A minibinder against RecX, edit by edit

The starting design is an 88-residue minibinder that lays two helices against a largely basic, helical surface of the regulatory protein RecX from Bacteroidota. All structures and binding effects here come from computation, not measurement.

Target sequence: MKTERAYSIEEAKRKLEGYCAYQDRCHKEVVAKLREMRMIPEAIDQIVVHLIQENFLNEERFAQSFARGKFSIKKWGRNRIVSELKQRNISKYNIATALKEIDPEDYLKTLDALAEKRLAQITERNPQKRKKKLADYLLYRGWESHLVYEKLKELVP

Starting binder: DLQEELKELARLFEEIAEENGLDLYYDSEDNSATVYKNNNPFLRLYAKYVGDKIYISLLYDGDERYEAEDDEEVFKIFDKVLERFERR

Co-folded model of the target and the binder:
Amino acid sequence: MKTERAYSIEEAKRKLEGYCAYQDRCHKEVVAKLREMRMIPEAIDQIVVHLIQENFLNEERFAQSFARGKFSIKKWGRNRIVSELKQRNISKYNIATALKEIDPEDYLKTLDALAEKRLAQITERNPQKRKKKLADYLLYRGWESHLVYEKLKELVP
Amino acid sequence: DLQEELKELARLFEEIAEENGLDLYYDSEDNSATVYKNNNPFLRLYAKYVGDKIYISLLYDGDERYEAEDDEEVFKIFDKVLERFERR
């Protein structure tokens, strides 16, 4: 169903407050949502300032929540978390802060568990092809190459 | 064996799909795997021979077809089409 009227600035503020309260958002997401609502640039700027001033929008908080969630739920490695945050125009300083949310010991334990679980699913019998399938999976999830290839040596002699 | 290759990929994709809020269904009668969002199919995978090699064919939204030689390419295609689908 097509929307028949544009949002007023106050309607857009209330909608974006809810949008941000549901889940932490980055600046890029907020601007994209407002453009989808057909807000003009001057209105977008005003609403974004409002959201920042009222602490609905905070990019450090967004980055930290993103890193925690993607690691804990989706088991992404740091490379994928960084890549996704860069795509959302998160500063290198906020990315660095976000990565601190991942406990180093938990990080390595998760890689071990993922690698062993995936290896058990691989039916390919050729050792070199098994290594490639395991590497492709772990690299896809963003695990660092040196960690991935060290794990391959341990699990696929 | 086309069926074994697709079954293995389907088991992997079942987990990946769940992580993205999607469902996967493997159909043994036509040897295909279909990925759904909110009960709407958006991606279908099947295996085929190209010469003596097995390729994975991916059909996005019923009309855009992609070919993948290995899991790395399958993953790249999946991420790309999922991003497009979620923007709709």

On the binder's first helix, Glu5, Glu8 and Glu19 form salt bridges with RecX Lys133, Arg118 and Arg141, respectively, while Leu12 and Ile16 rest on the target's Tyr137 and Tyr140. Binder Asp70, in a loop, pairs with RecX Lys132. On the second helix, Asp71 bridges to the target's Arg118 and Lys133, Phe75 covers its two tyrosines, and Asp79 reaches its Arg80. Each candidate is compared with the baseline, the best design so far.

1. With Phe78Trp, the predicted association with RecX deteriorates sharply. Phe78, on the second helix, only grazes the target's Tyr140, and the candidate has no reliable bound arrangement. So slight a contact doesn't explain the loss, though the larger ring may disturb the binder's own packing.

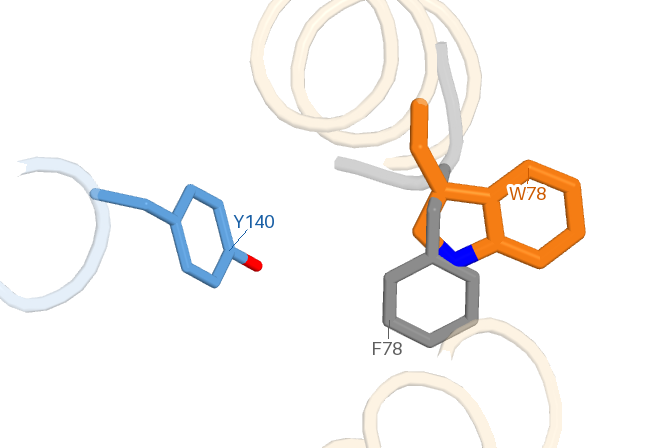
Phe78Trp beside RecX Tyr140, with the old side chain gray, the new one orange and target residues blue. The close-ups each come from a single predicted structure, whose polar contacts are dashed; the text follows the consensus of the predictions, so the two can differ.

2. The predicted effect of Glu8Lys/Glu15Pro/Glu19Asp on binding is a large reduction. No convincing complex emerges. Lysine puts a positive charge where Glu8 paired with RecX Arg118, proline tends to break a helix, and aspartate may fall short of the target's Arg141. Any of these first-helix edits could be responsible.

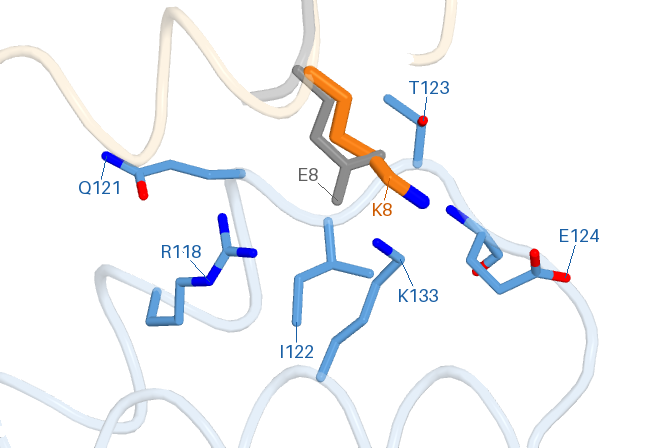
Glu8Lys with RecX Arg118, Thr123 and Lys133.

3. Glu19Gln/Asp70Glu/Glu83Leu is worth a look, because it severely impairs modelled binding. The binder's placement becomes uncertain. Gln19 lacks the charge that paired with RecX Arg141, and Glu70 lengthens an acid lying near both the target's Lys132 and its like-charged Asp136. Binder Glu83 had no steady contact to lose.

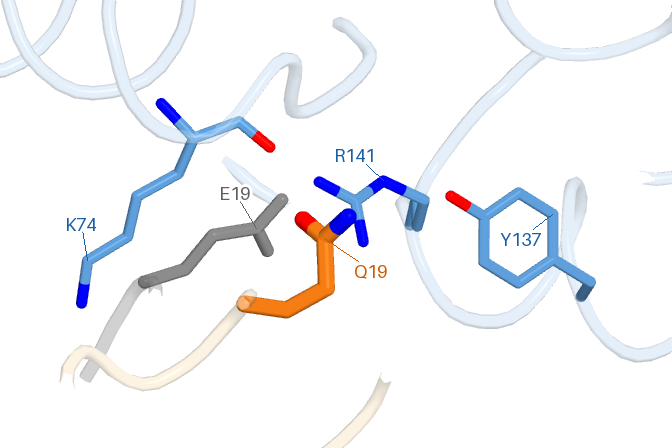
Glu19Gln with RecX Lys74, Tyr137 and Arg141.

4. Note on Glu15Leu/Asp71Met/Asp79Gln: predicted binding goes far down. Three acids disappear together, leaving no dependable docking. Glu15 was peripheral, but Asp71 paired with RecX Arg118 and Lys133, and Asp79 with RecX Arg80. Neutral side chains cannot replace those salt bridges.

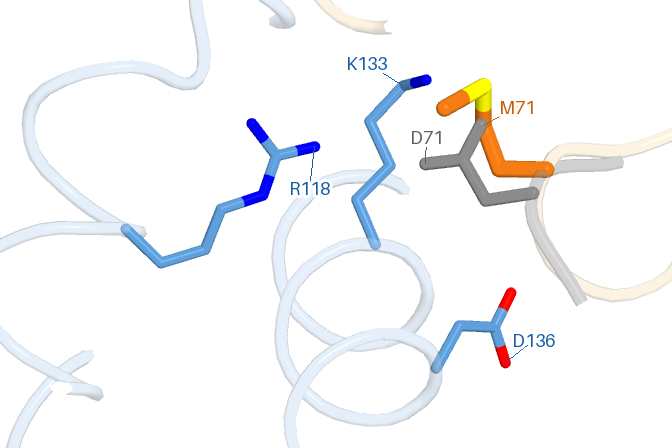
Asp71Met with RecX Arg118, Lys133 and Asp136.

5. With Glu15Ser/Asp79Met/Glu83Asp, the computed association weakens greatly. Again the binder finds no clear position. Of the three original residues, only Asp79 was firmly engaged, pairing with the target's Arg80 and hydrogen-bonding to its Tyr140. That makes Asp79Met the likeliest cause, though it is not isolated.

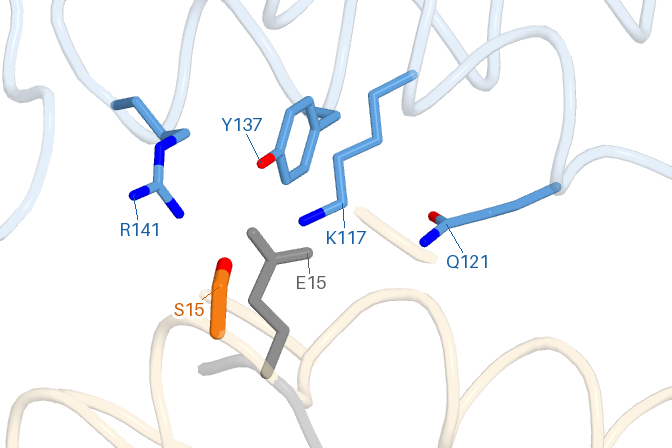
Glu15Ser with RecX Lys117, Gln121 and Tyr137.

6. The effect of Phe75Pro, judged against the baseline, is a steep drop in predicted binding. The ring of Phe75 lay against RecX Asp136, Tyr137 and Tyr140. Proline removes that surface and probably distorts the second helix, and no trustworthy complex remains.

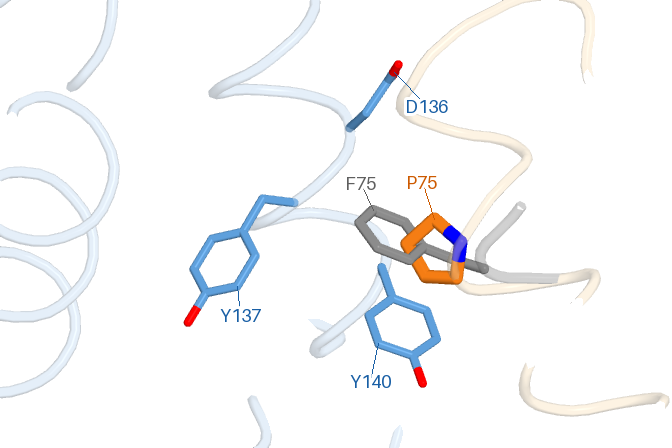
Phe75Pro with RecX Asp136, Tyr137 and Tyr140.

7. Glu8Asp/Leu12Gly/Glu72Ala deserves a look, because it improves predicted binding. Glu8 paired with RecX Arg118 and hydrogen-bonded to Thr123. The shorter Asp8 keeps the Thr123 bond, adds bonds to the backbone of the target's Thr123 and Glu124, and pairs with its Lys133, which binder Asp71 relinquishes. Gly12 gives up most of leucine's packing, perhaps letting the helix settle closer. Ala72 rests on RecX Asp136, where glutamate brought like charges together. All three edits enter the baseline, their shares unresolved.

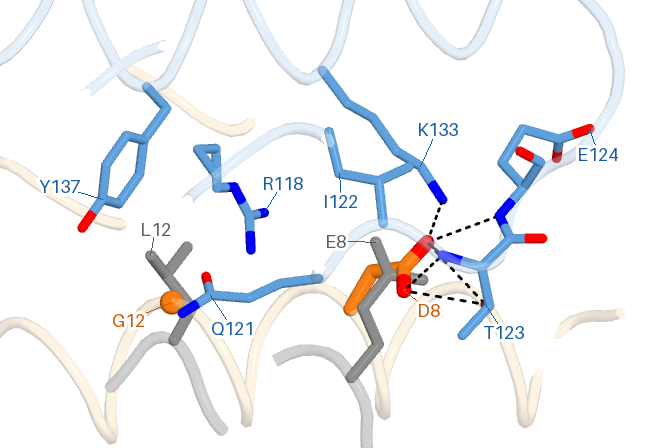
Glu8Asp and Leu12Gly with RecX Arg118, Thr123, Glu124, Lys133 and Tyr137.

8. Note on Asn20Asp: predicted binding rises substantially. On the first helix, a hydrogen bond to RecX Lys74 becomes a salt bridge with almost no change in side-chain shape. Binder Asp71 also gains a bridge to the target's Arg118 and is no longer close to its Asp136. The added charge plausibly drives the gain, and Asp20 joins the baseline.

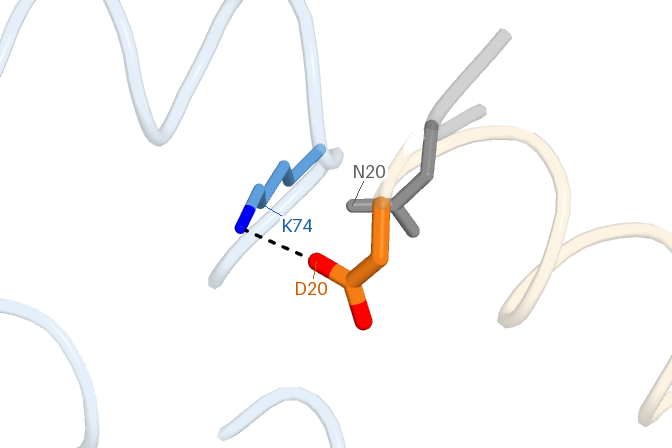
Asn20Asp with RecX Lys74.

9. With Glu5Tyr/Glu19Ala/Phe75Met, the modelled association deteriorates badly. The bound arrangement is no longer reliable. The edits remove the acids that paired with RecX Lys133 and Arg141, and put a flexible chain where a flat ring met the target's tyrosines. Their costs cannot be separated.

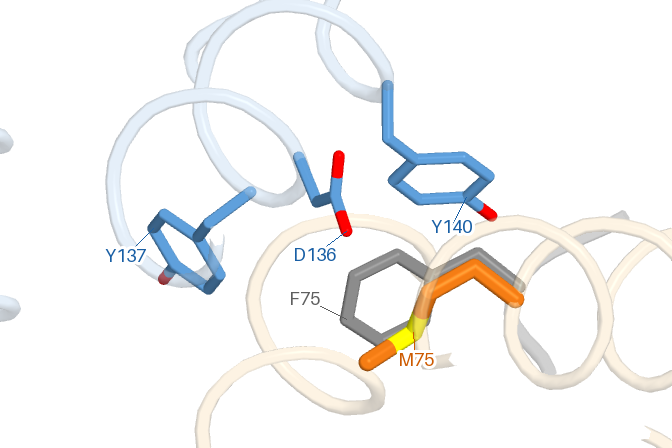
Phe75Met with RecX Asp136, Tyr137 and Tyr140.

10. The predicted effect of Glu15Asp/Ala72Leu/Phe75Tyr on binding is an improvement. Asp15 keeps the salt bridge to RecX Lys117 and the hydrogen bonds to Gln121 and Tyr137 that Glu15 makes in the baseline. Tyr75 keeps phenylalanine's partners. Leu72 reaches beyond the target's Asp136 to its Tyr140, and binder Arg11 gains a backbone hydrogen bond with RecX Gln121. The extra nonpolar packing may help, but no edit is isolated. All three are carried forward.

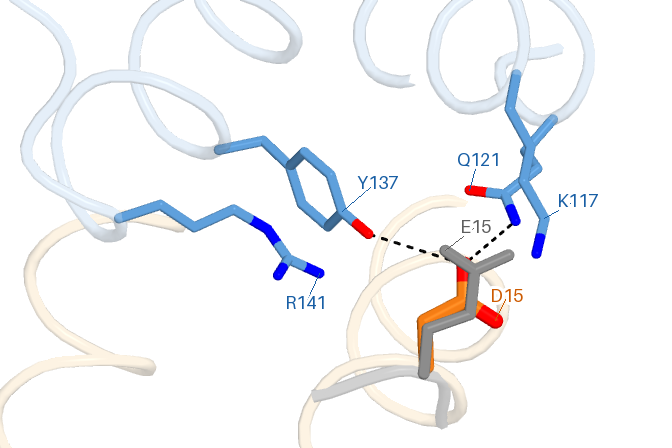
Glu15Asp with RecX Lys117, Gln121 and Tyr137.

11. Asp20Phe merits a look, because it impairs predicted binding. The salt bridge to RecX Lys74 gives way to glancing contacts with the target's Lys74, Trp76 and Tyr140. Together with the asparagine comparison, this suggests the site rewards negative charge more than bulk.

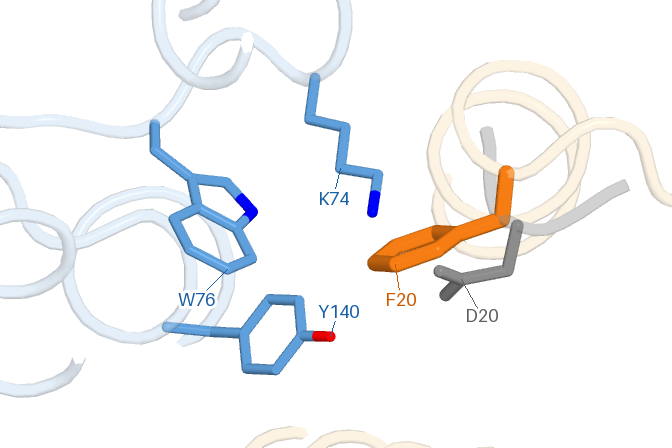
Asp20Phe with RecX Lys74, Trp76 and Tyr140.

12. Note on Arg11Leu/Asp27Asn/Tyr75Phe: predicted binding stays about level. Leu11 still lies against RecX Gln121, with one hydrogen bond fewer, and binder residue 27 sits on a strand with no steady target contact. Phe75 loses touch with the target's Asp136 but keeps both tyrosines, so the hydroxyl appears dispensable. The baseline stands.

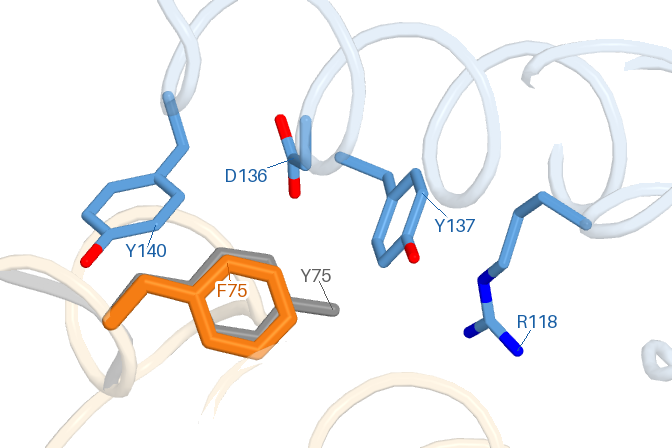
Tyr75Phe with RecX Asp136, Tyr137 and Tyr140.

13. With Asp71Ala, the computed association weakens. Alanine still touches RecX Asp136 but cannot pair with the target's Arg118. Binder Asp8 picks up a salt bridge to RecX Lys133, apparently without making up the difference. An acid seems useful at 71 even with a target acid nearby.

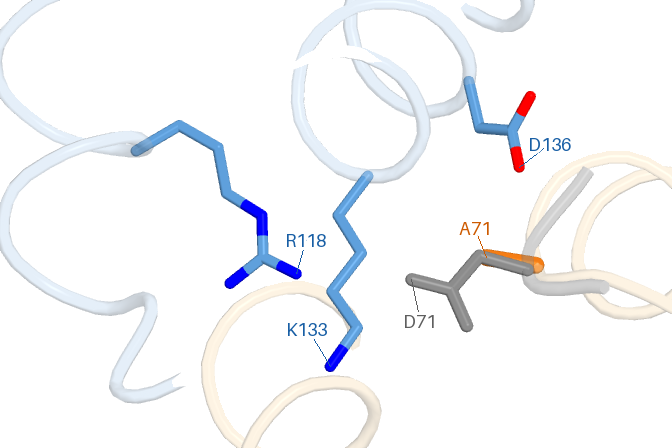
Asp71Ala with RecX Arg118, Lys133 and Asp136.

14. The effect of Asp8Ile/Asp70Tyr/Asp79Asn is a large reduction in predicted binding. No credible docking survives. Isoleucine cannot reproduce aspartate's side-chain hydrogen bonds to the RecX loop at Thr123 and Glu124, while the other edits remove the charges facing the target's Lys132 and Arg80. All three losses may contribute.

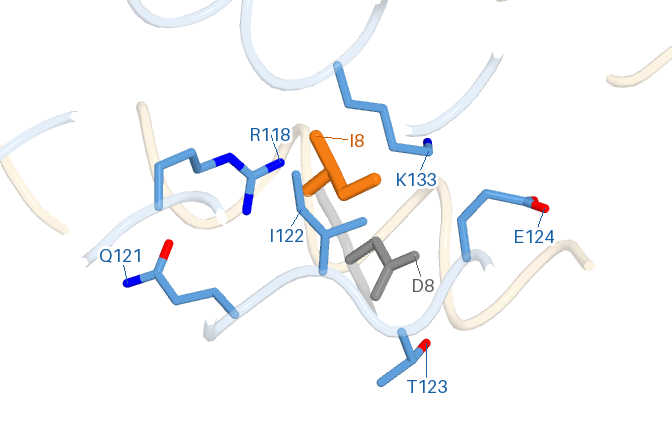
Asp8Ile with RecX Arg118, Ile122, Thr123 and Glu124.

15. Leu72Phe is worth a look, because it leaves modelled binding essentially unchanged. The ring keeps leucine's contacts with RecX Asp136 and Tyr140 and adds Leu139, while binder Asp15 loses its hydrogen bond to the target's Tyr137. There seems to be room here, but no net reward for filling it. Leucine stays.

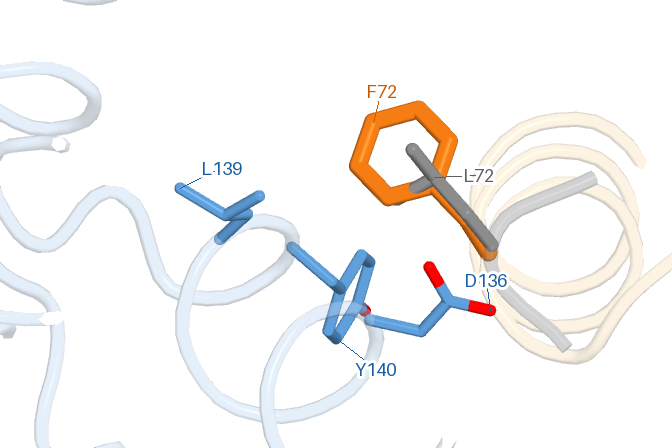
Leu72Phe with RecX Asp136, Leu139 and Tyr140.

16. Note on Arg11Asn: predicted binding holds. Asparagine preserves arginine's hydrogen bonds and packing with RecX Gln121, although binder Asp15 again lets go of the target's Tyr137. As with leucine, neither arginine's length nor its charge seems necessary. The baseline keeps Arg11.

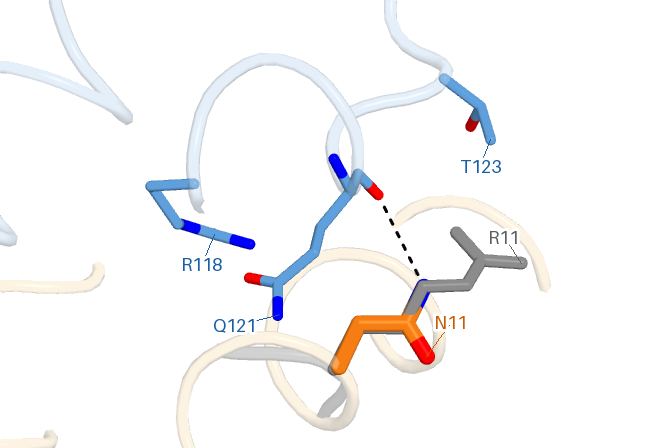
Arg11Asn with RecX Arg118, Gln121 and Thr123.

17. With Glu5Tyr/Gly12Gln/Glu19Asp, the predicted association deteriorates sharply. Gln12 packs against RecX Tyr137 and hydrogen-bonds to Arg141, but Tyr5 loses the salt bridge to the target's Lys133, and Asp19 loses steady contact altogether. Binder Asp8 also gives up part of its hold on the target's loop. Filling the space at 12 may displace the first helix, although the two lost salt bridges could also explain the result.

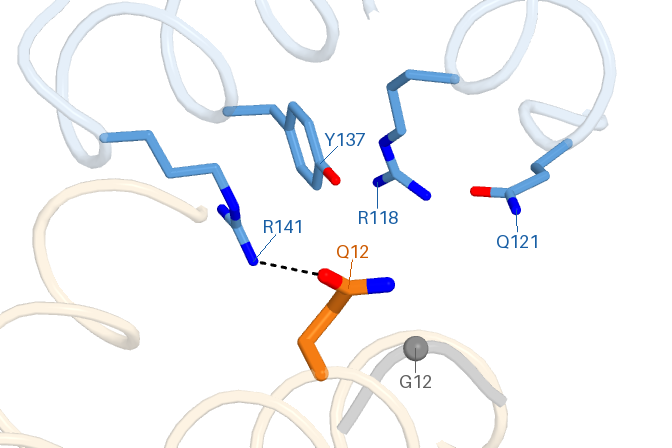
Gly12Gln with RecX Arg118, Gln121, Tyr137 and Arg141.

The best design overall is candidate 10, which differs from the start by Glu8Asp/Leu12Gly/Glu15Asp/Asn20Asp/Glu72Leu/Phe75Tyr. It is predicted to bind far better, with a confidently modelled interface.

Final binder: DLQEELKDLARGFEDIAEEDGLDLYYDSEDNSATVYKNNNPFLRLYAKYVGDKIYISLLYDGDERYEAEDDLEVYKIFDKVLERFERR

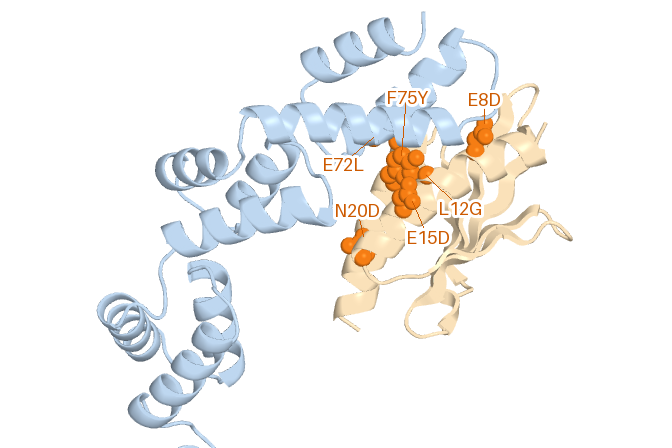
The final complex, with RecX pale blue, the binder pale orange and side chains that differ from the start as orange spheres.

The predictions favor a binder that surrounds a small nonpolar patch with well-placed acids. The clearest cases are Asp20, facing RecX Lys74, and Asp71, facing RecX Arg118, both tested alone. Grouped edits also support keeping Asp8 at the target's Thr123 loop, Glu19 at its Arg141 and Asp79 at its Arg80. Binder Glu5, Asp15 and Asp70 complete the pairing with RecX Lys133, Lys117 and Lys132.

Against the target's Tyr137 and Tyr140, the favored patch combines Ile16, which was never varied, phenylalanine or tyrosine at 75, and leucine or phenylalanine at 72. Glycine at 12 accompanies the better designs, and position 11 is tolerant. The predictions argue against proline in the contact helices, tryptophan at 78, shortening Glu19, and neutralizing or reversing the acids that meet the target's lysines and arginines.